# A helical minibinder for the glycine–tRNA ligase alpha subunit

The target was the alpha subunit of glycine–tRNA ligase from Pseudomonadota, part of the enzyme that attaches glycine to its tRNA. The site was a mostly helical surface, with aromatic and aliphatic side chains interspersed among charged ones.

Target sequence: MTGEITYGLERLAMYIQGVDSVYDLVWSDGPLGKTTYGDVFHQNEVEQSTYNFEYADVDFLFTCFEQYEKEAQQLLALENPLPLPAYERILKAAHSFNLLDARKAISVTERQRYILRIRTLTKAVAEAYYASREALGFPMCNKEK

The binder had 64 residues, arranged as two helices joined by a loop.

Starting binder sequence: MEEDRYERLENRAFRMLKDEIWDIFLDFGTLSPDEADKEEFVDEIDQVLDNYFEMLEEEEEEEE

This is the structural model for those sequences.
Amino acid sequence: MTGEITYGLERLAMYIQGVDSVYDLVWSDGPLGKTTYGDVFHQNEVEQSTYNFEYADVDFLFTCFEQYEKEAQQLLALENPLPLPAYERILKAAHSFNLLDARKAISVTERQRYILRIRTLTKAVAEAYYASREALGFPMCNKEK
Amino acid sequence: MEEDRYERLENRAFRMLKDEIWDIFLDFGTLSPDEADKEEFVDEIDQVLDNYFEMLEEEEEEEE
């Protein structure tokens, strides 16, 4: 399963169409024949790979990493930190790193520094998340001892 | 196929990182104070990060 689509309607469609995989669901059935969900998702993956290896702007990806890192740090530095939105920024930074690494745009030494930056921020989010749950009194355990 | 390998690297690794960390956050959010060990929580996060980066290295080795 590669999509972010929820399974509700797709699961029902699989039952109706009698298929065992969401990729075999009919997406469209037009004059040129049937197109499945697998056909559409595969084309998307081909186009994304083409962008990443042929057309992606390396300077843009480095800028994205730095801006996402900076924003995550700012959200964690708030008087009342927002660790879950900060983590979403860290995920976007990690994705930018992954594309840069796949392009060989990062040296071996720089690679280790980027990995450390991602790990440091993720640990900071985990600690901030823990602190926010602690401040709420861990709602499942307000019953005392 | 190389196209399938690229697809898995770019989308699968990112999705796995996101889903596994969110699952840890959600599971931890249900714990009691007696069950909520900060070091264990951080260690689980570290383990997911290790697996993520290890998976990226394994994909690179297969391309040799």

All structures and effects came from computational prediction, not from measurement.

At the outset, binder helix 1 lay along the target's Leu84, Tyr87, Leu91 and His95 and continued toward Tyr129. The loop rested on target Phe138, and helix 2 ran back past target Ala126, Arg119 and Phe97. Each trial made one or more replacements in the baseline, meaning the best design up to that point.

## The inner faces of the two helices

Trial 1 made the replacement D50E in helix 2, and predicted binding was essentially unchanged. Binder Asp50 had formed a salt bridge with target Arg119. Glutamate, longer by one methylene group, kept the bridge and added some packing against the arginine, while small contacts were lost elsewhere. Either acid seemed able to serve here, and the starting design remained the baseline.

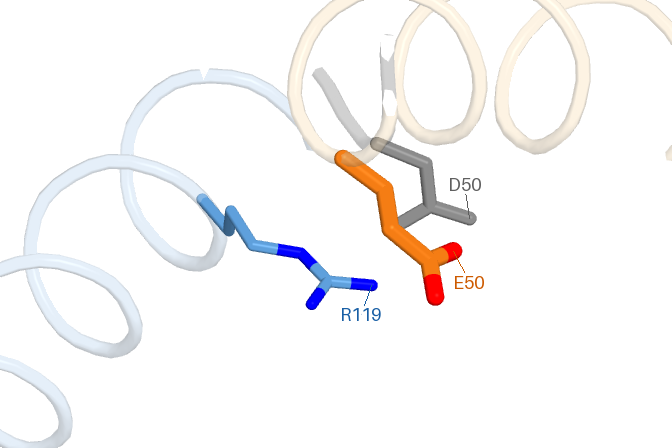
D50E beside target Arg119, with the old side chain in gray, the new one in orange and the target in blue. Each close-up shows one of several predicted models, with close polar atoms joined by dashes; the text follows the consensus of the predictions, so the two can differ.

Trial 2 combined F14Y, F25M and D46Q, with little effect on predicted affinity. Binder Tyr14 packed on target Leu91 and His95, as phenylalanine had. Binder Met25 kept the contacts with target Leu84, Tyr87 and Tyr129 but no longer reached Val125. Binder Gln46 traded a salt bridge with target Arg119 for a hydrogen bond to that residue's backbone. The changes may each have been tolerated or may have offset one another, and none was kept.

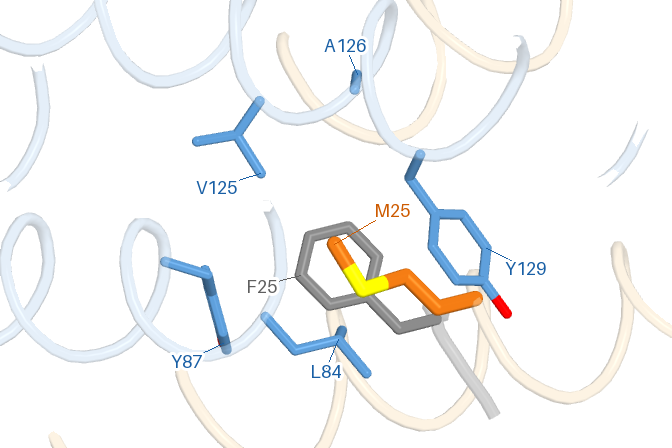
F25M among target Leu84, Tyr87, Val125, Ala126 and Tyr129.

Trial 3 paired E7D with W22F in helix 1. Predicted binding was about the same, although the result was doubtful because the variant could not be placed reliably on the target. In the baseline, binder Glu7 lay near the similarly charged target Glu45, and binder Trp22 packed on target Leu84 and Tyr87. Nothing firm could be said about the contacts of the shorter side chains, and both were set aside.

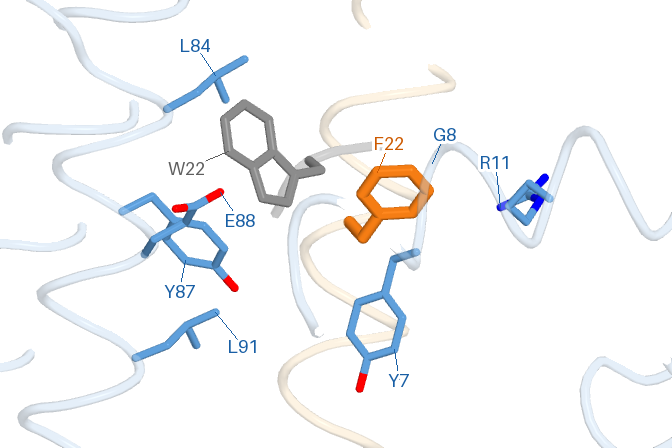
W22F with target Tyr7, Gly8, Arg11, Leu84, Tyr87, Glu88 and Leu91.

## The surface around target Asn98

In trial 4, E10L left predicted affinity roughly where it had been. Binder Glu10 had only grazed target His95 and Asn98. Leucine packed on target Phe53, and a few contacts appeared elsewhere, but this nonpolar substitute brought no net gain and was not retained.

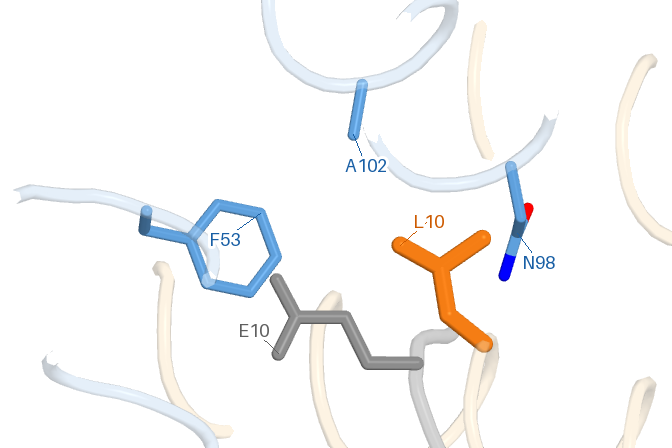
E10L near target Phe53, Asn98 and Ala102, with the old binder superimposed on the new pose.

Trial 5 made E10R at the same position, and predicted binding became stronger. Where glutamate had made little contact, binder Arg10 packed on target Phe53 and Ala102, hydrogen-bonded to both the side chain and backbone of Asn98, and formed a salt bridge with Asp101. Arginine carries a positive, hydrogen-bond-donating group on a long aliphatic stem. Since leucine had offered packing alone, the polar tip probably made the difference. This design became the baseline.

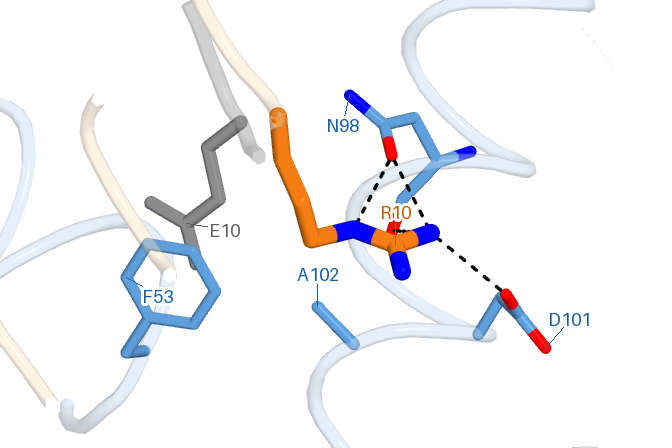
E10R with target Phe53, Asn98, Asp101 and Ala102, with the old binder superimposed on the new pose.

## The middle of the interface

Trial 6 introduced D46L in helix 2 and gave higher predicted affinity. In the current baseline, binder Asp46 packed on target Lys123 and formed a salt bridge with it. Leucine gave up the bridge but packed on target Arg119, Thr122 and Lys123, while the binder's Val42 and Leu49 gained contacts with target Ala126 and Ile118, respectively.

The carbon stems of arginine and lysine can form a nonpolar surface despite their charged ends. Covering that surface was apparently worth more than an exposed ion pair, a reading consistent with the lack of gain when polar glutamine was tried in trial 2. Leu46 was carried forward.

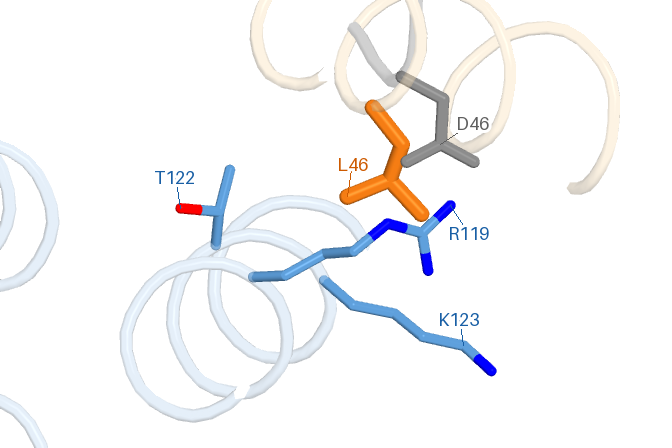
D46L against target Arg119, Thr122 and Lys123.

Trial 7 tested F14Y by itself, and predicted binding held steady. Binder Phe14 had packed on target Leu91, Ala94 and His95. Tyrosine added a hydrogen bond to the backbone of Leu91 but lost the Ala94 contact. A hydroxyl group must shed water to enter an interface, which may explain why the new bond brought no advantage. Phenylalanine stayed.

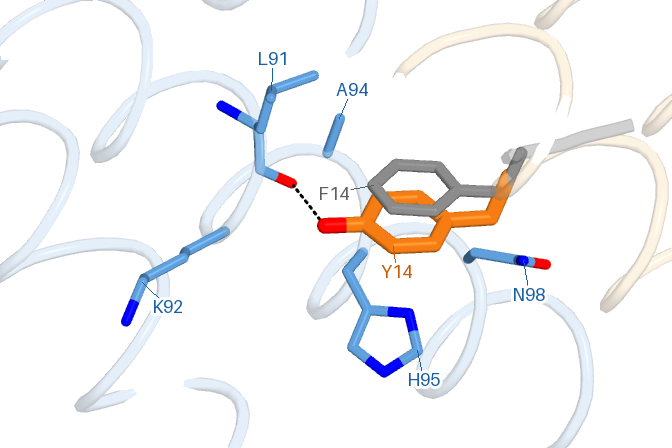
F14Y beside target Leu91, Lys92, Ala94, His95 and Asn98.

With E3R and W22E, both in helix 1, trial 8 raised predicted affinity. Binder Glu3 had made no consistent contact, and arginine only brushed target Phe53. Binder Trp22 had packed on target Leu84, whereas glutamate lay at the fringe of Tyr87. Elsewhere, one packing contact was gained and one backbone hydrogen bond lost. These contacts did not explain the improvement, and neither replacement could be credited alone. Both entered the baseline.

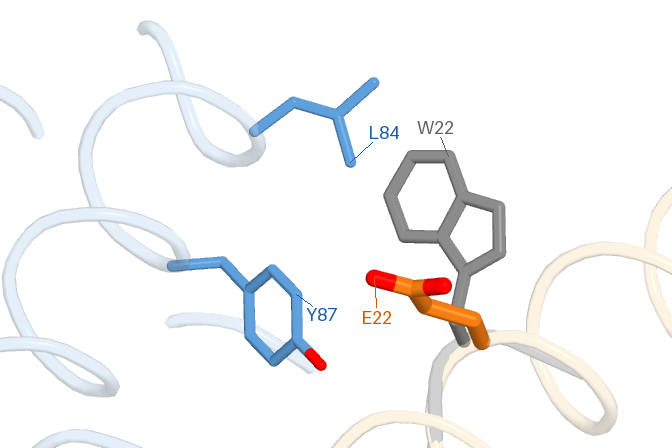
W22E near target Leu84 and Tyr87.

Trial 9 made V42I in helix 2, with no appreciable shift in predicted binding. Binder Val42 already packed on target Ala126 and Glu127, and the slightly larger isoleucine touched the same residues. The binder's neighboring Lys38 and Phe41 each lost a contact. The extra carbon seemed to find no useful surface, so valine remained.

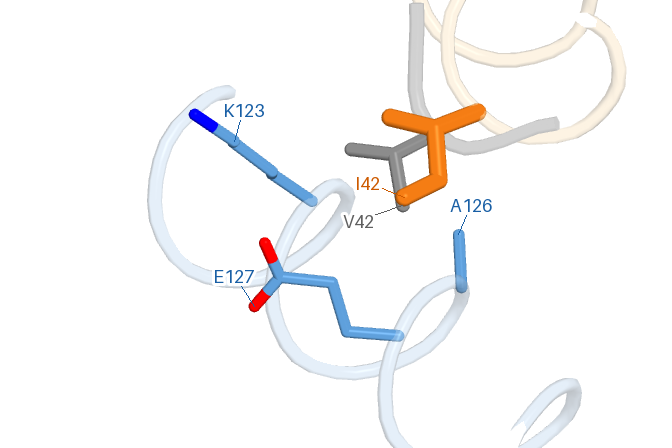
V42I with target Lys123, Ala126 and Glu127.

## Contacts spanning both helices and the loop

Trial 10 combined R10E, N11S, F41A and F53Y, and predicted binding was far weaker. Binder Glu10 still hydrogen-bonded to the side chain of target Asn98, but lost the backbone bond, the packing on Ala102 and the salt bridge with Asp101. Binder Asn11 had made only marginal contacts, and serine made no lasting ones.

In helix 2, binder Phe41 had covered target Ala126, Tyr129 and Tyr130, of which alanine reached only Tyr130. Binder Phe53 had packed on target Phe97, Ile115 and Ile118; tyrosine lost Ile118 and gained a hydrogen bond to Asn98. Reversing the gain of trial 5 and shedding nonpolar packing probably both contributed, but their shares could not be separated. The variant was discarded.

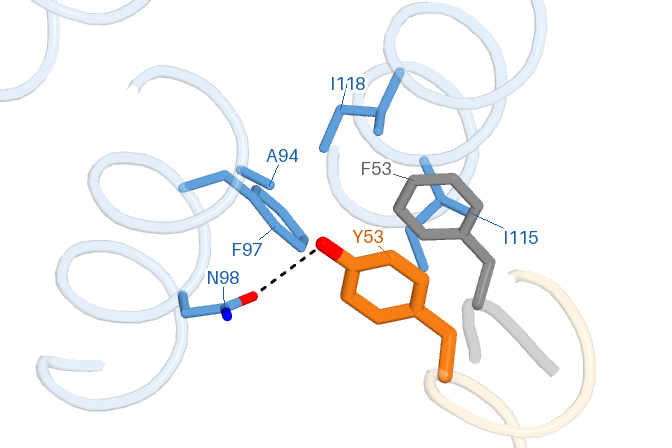
F53Y among target Ala94, Phe97, Asn98, Ile115 and Ile118.

Trial 11 made E60Q near the end of helix 2, and predicted affinity was much as before. Binder Glu60 had sat close to target Asp101, another negative charge, and neutral glutamine hydrogen-bonded to it instead. Although this looked chemically favorable, water may already have screened much of the repulsion. The baseline kept glutamate.

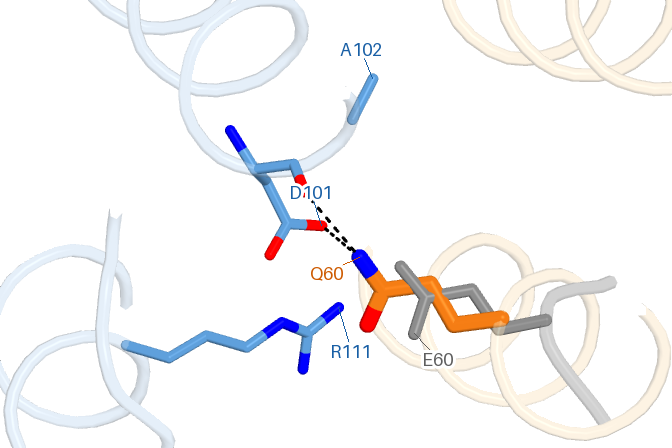
E60Q near target Asp101, Ala102 and Arg111.

The replacements R3F, G29F and F53L in trial 12 lowered predicted affinity. Binder position 3 stayed peripheral, skimming target Glu54 instead of target Phe53. Binder Gly29 had scarcely met target Met140 and Cys141, whereas phenylalanine packed on Arg133 and Met140 and made a backbone hydrogen bond to Arg133. Binder Leu53 kept target Phe97 and Ile115 but, like tyrosine before it, lost Ile118. Poorer filling of that nonpolar patch was a plausible cause, though it was not isolated. None of the three was kept.

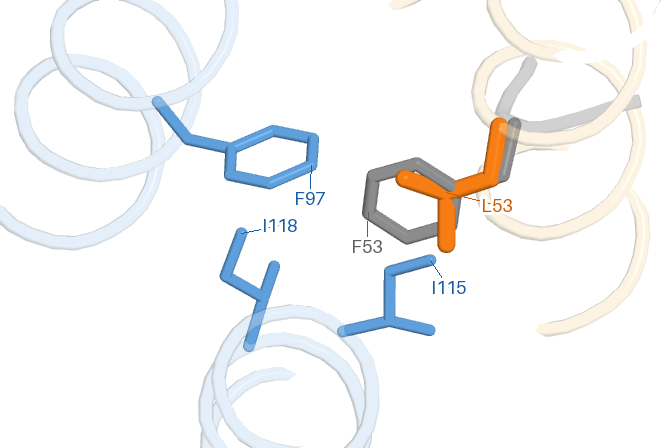
F53L against target Phe97, Ile115 and Ile118.

## The two ends of helix 1

Trial 13 brought together D4L, D19S, F28L and P33A, and stronger binding was predicted. Binder Asp4 had made no stable contact, whereas leucine packed on target Glu45 and Val46. Binder position 19 stayed clear of the target. Binder Leu28 preserved phenylalanine's contacts with target Tyr129, Tyr130, Arg133 and Phe138, and Ala33 in the loop rested on Phe138 as proline had.

Elsewhere, binder Tyr6 gained packing on target Phe53 and binder Glu22 hydrogen-bonded to target Tyr87, while binder Glu57 lost its salt bridge with target Arg111. The added packing near the start of helix 1 offered one explanation, but the gain belonged to the set, and all four were adopted.

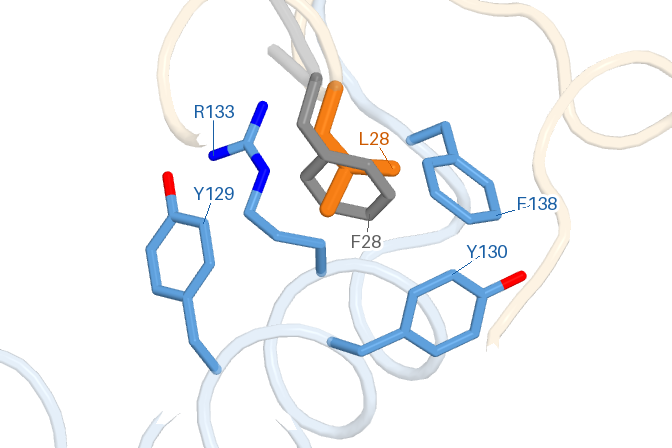
F28L with target Tyr129, Tyr130, Arg133 and Phe138.

Trial 14 combined E7I, R10M and E60D, leaving predicted binding about level. Binder Glu7 by then hydrogen-bonded to target Ser49 and Asn52 and packed on both as well as on Phe53; isoleucine touched only Ser49. Binder Met10 exchanged arginine's polar bonds for packing on target Asn98 and Leu99. Binder Asp60, like glutamate, lay near the negative charge of target Asp101.

The contacts did not make clear why losing so many polar bonds cost so little. Arginine at position 10 was evidently dispensable in this combination, perhaps because nonpolar burial compensated. The baseline did not change.

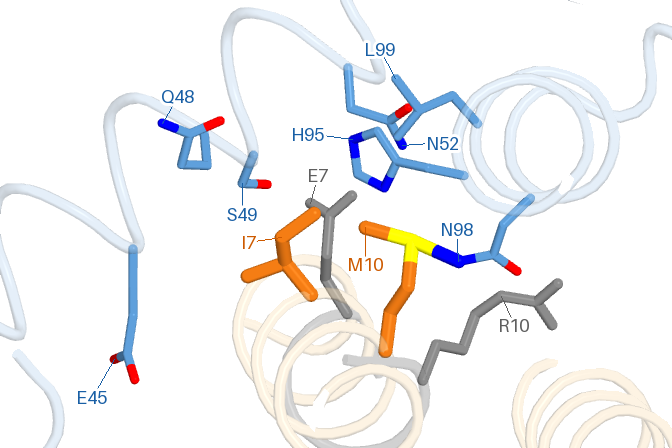
E7I and R10M with target Glu45, Gln48, Ser49, Asn52, His95, Asn98 and Leu99.

In trial 15, T30S at the end of helix 1 had no clear effect on predicted affinity. Neither threonine nor serine made a persistent contact with the target, so removing a methyl group changed little, even though binder Glu57 regained its bridge to target Arg111. Thr30 stayed in the baseline.

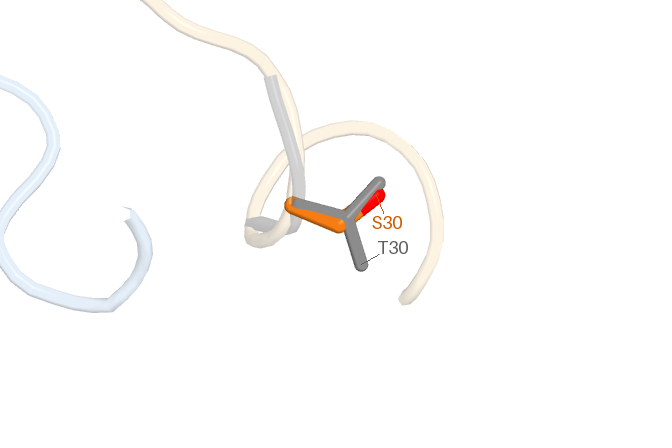
T30S, with no target residue close enough to be drawn.

Trial 16 paired L4V with G29W, and predicted binding was again similar. Binder Val4 kept leucine's contacts with target Glu45 and Val46. Binder Gly29 had only grazed target Arg133, while tryptophan packed on Arg133, Pro139 and Met140 and hydrogen-bonded to Tyr129. As in trial 12, a large ring here added contacts without improving the variant as a whole. Neither replacement was retained.

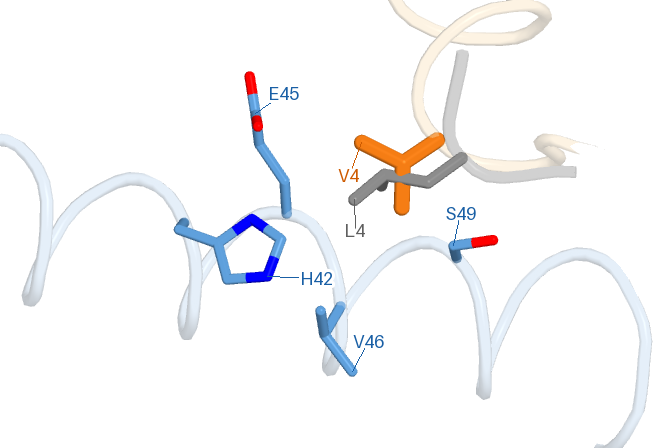
L4V beside target His42, Glu45, Val46 and Ser49.

Trial 17 combined E7W, G29A and T30S, and predicted affinity rose. Binder Trp7 gave up glutamate's hydrogen bonds but packed across target Glu45, Gln48, Ser49, Asn52 and Phe53, a much broader area than isoleucine had covered. Binder Ala29 and Ser30 made only light contacts around target Met140 and Cys141, and binder Phe25 regained a backbone hydrogen bond to target Tyr129.

T30S had been neutral alone, which pointed toward the other replacements. The broad indole ring may have helped, as may alanine's greater preference for a helix compared with glycine. All three were kept.

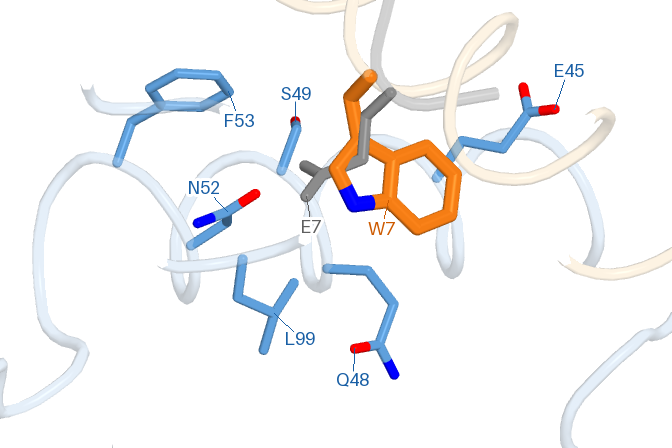
E7W against target Glu45, Gln48, Ser49, Asn52, Phe53 and Leu99.

## The complete interface

The design from trial 17 was the best overall. Its interface was modelled with confidence, and its predicted binding was far stronger than that of the starting design. It carried E3R, D4L, E7W, E10R, D19S, W22E, F28L, G29A, T30S, P33A and D46L.

Final binder sequence: MERLRYWRLRNRAFRMLKSEIEDIFLDLASLSADEADKEEFVDEILQVLDNYFEMLEEEEEEEE

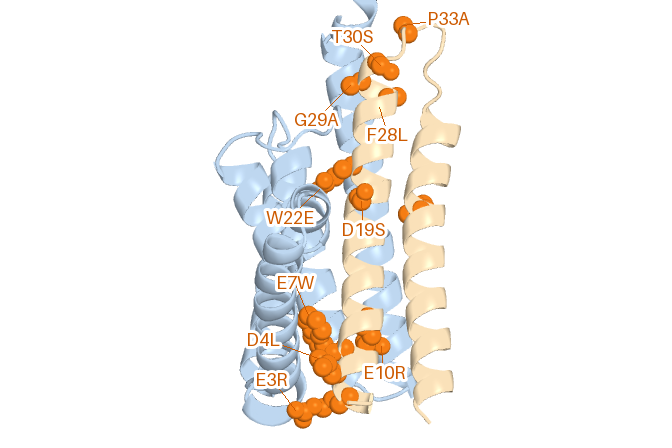
The final complex, with the target in pale blue, the binder in pale orange and the side chains that differ from the start as orange spheres.

## What the target wants from a binder

The predictions favored an extended nonpolar face bordered by polar partners. The clearest preferences, each established by a single replacement, were arginine at binder position 10, facing target Asn98 and Asp101, and leucine at position 46, covering target Arg119, Thr122 and Lys123. Methionine at 10 was tolerated in one combination.

The core of the modelled interface used binder Phe14 against target Leu91 and His95, Phe25 against Leu84, Tyr87 and Tyr129, Phe41 against Ala126, Tyr129 and Tyr130, and Phe53 against Phe97, Ile115 and Ile118. Aliphatic side chains at binder positions 28, 42, 45 and 49 completed the packing, and acids at 50 and 57 paired with target Arg119 and Arg111.

With less certainty, because they arrived in groups, the predictions favored a branched nonpolar residue at binder position 4 and tryptophan at 7, covering the target from Glu45 to Phe53. The same caution applied to binder Arg3 and Glu22, which in the final model paired with target Glu54 and Tyr87.

The predictions argued against acids at binder positions 10 and 46 and, more tentatively, against shrinking binder Phe41 or replacing binder Phe53. They gave no reason to add bulk at positions 29 and 42, or to pursue an extra hydrogen bond at 14 or 60.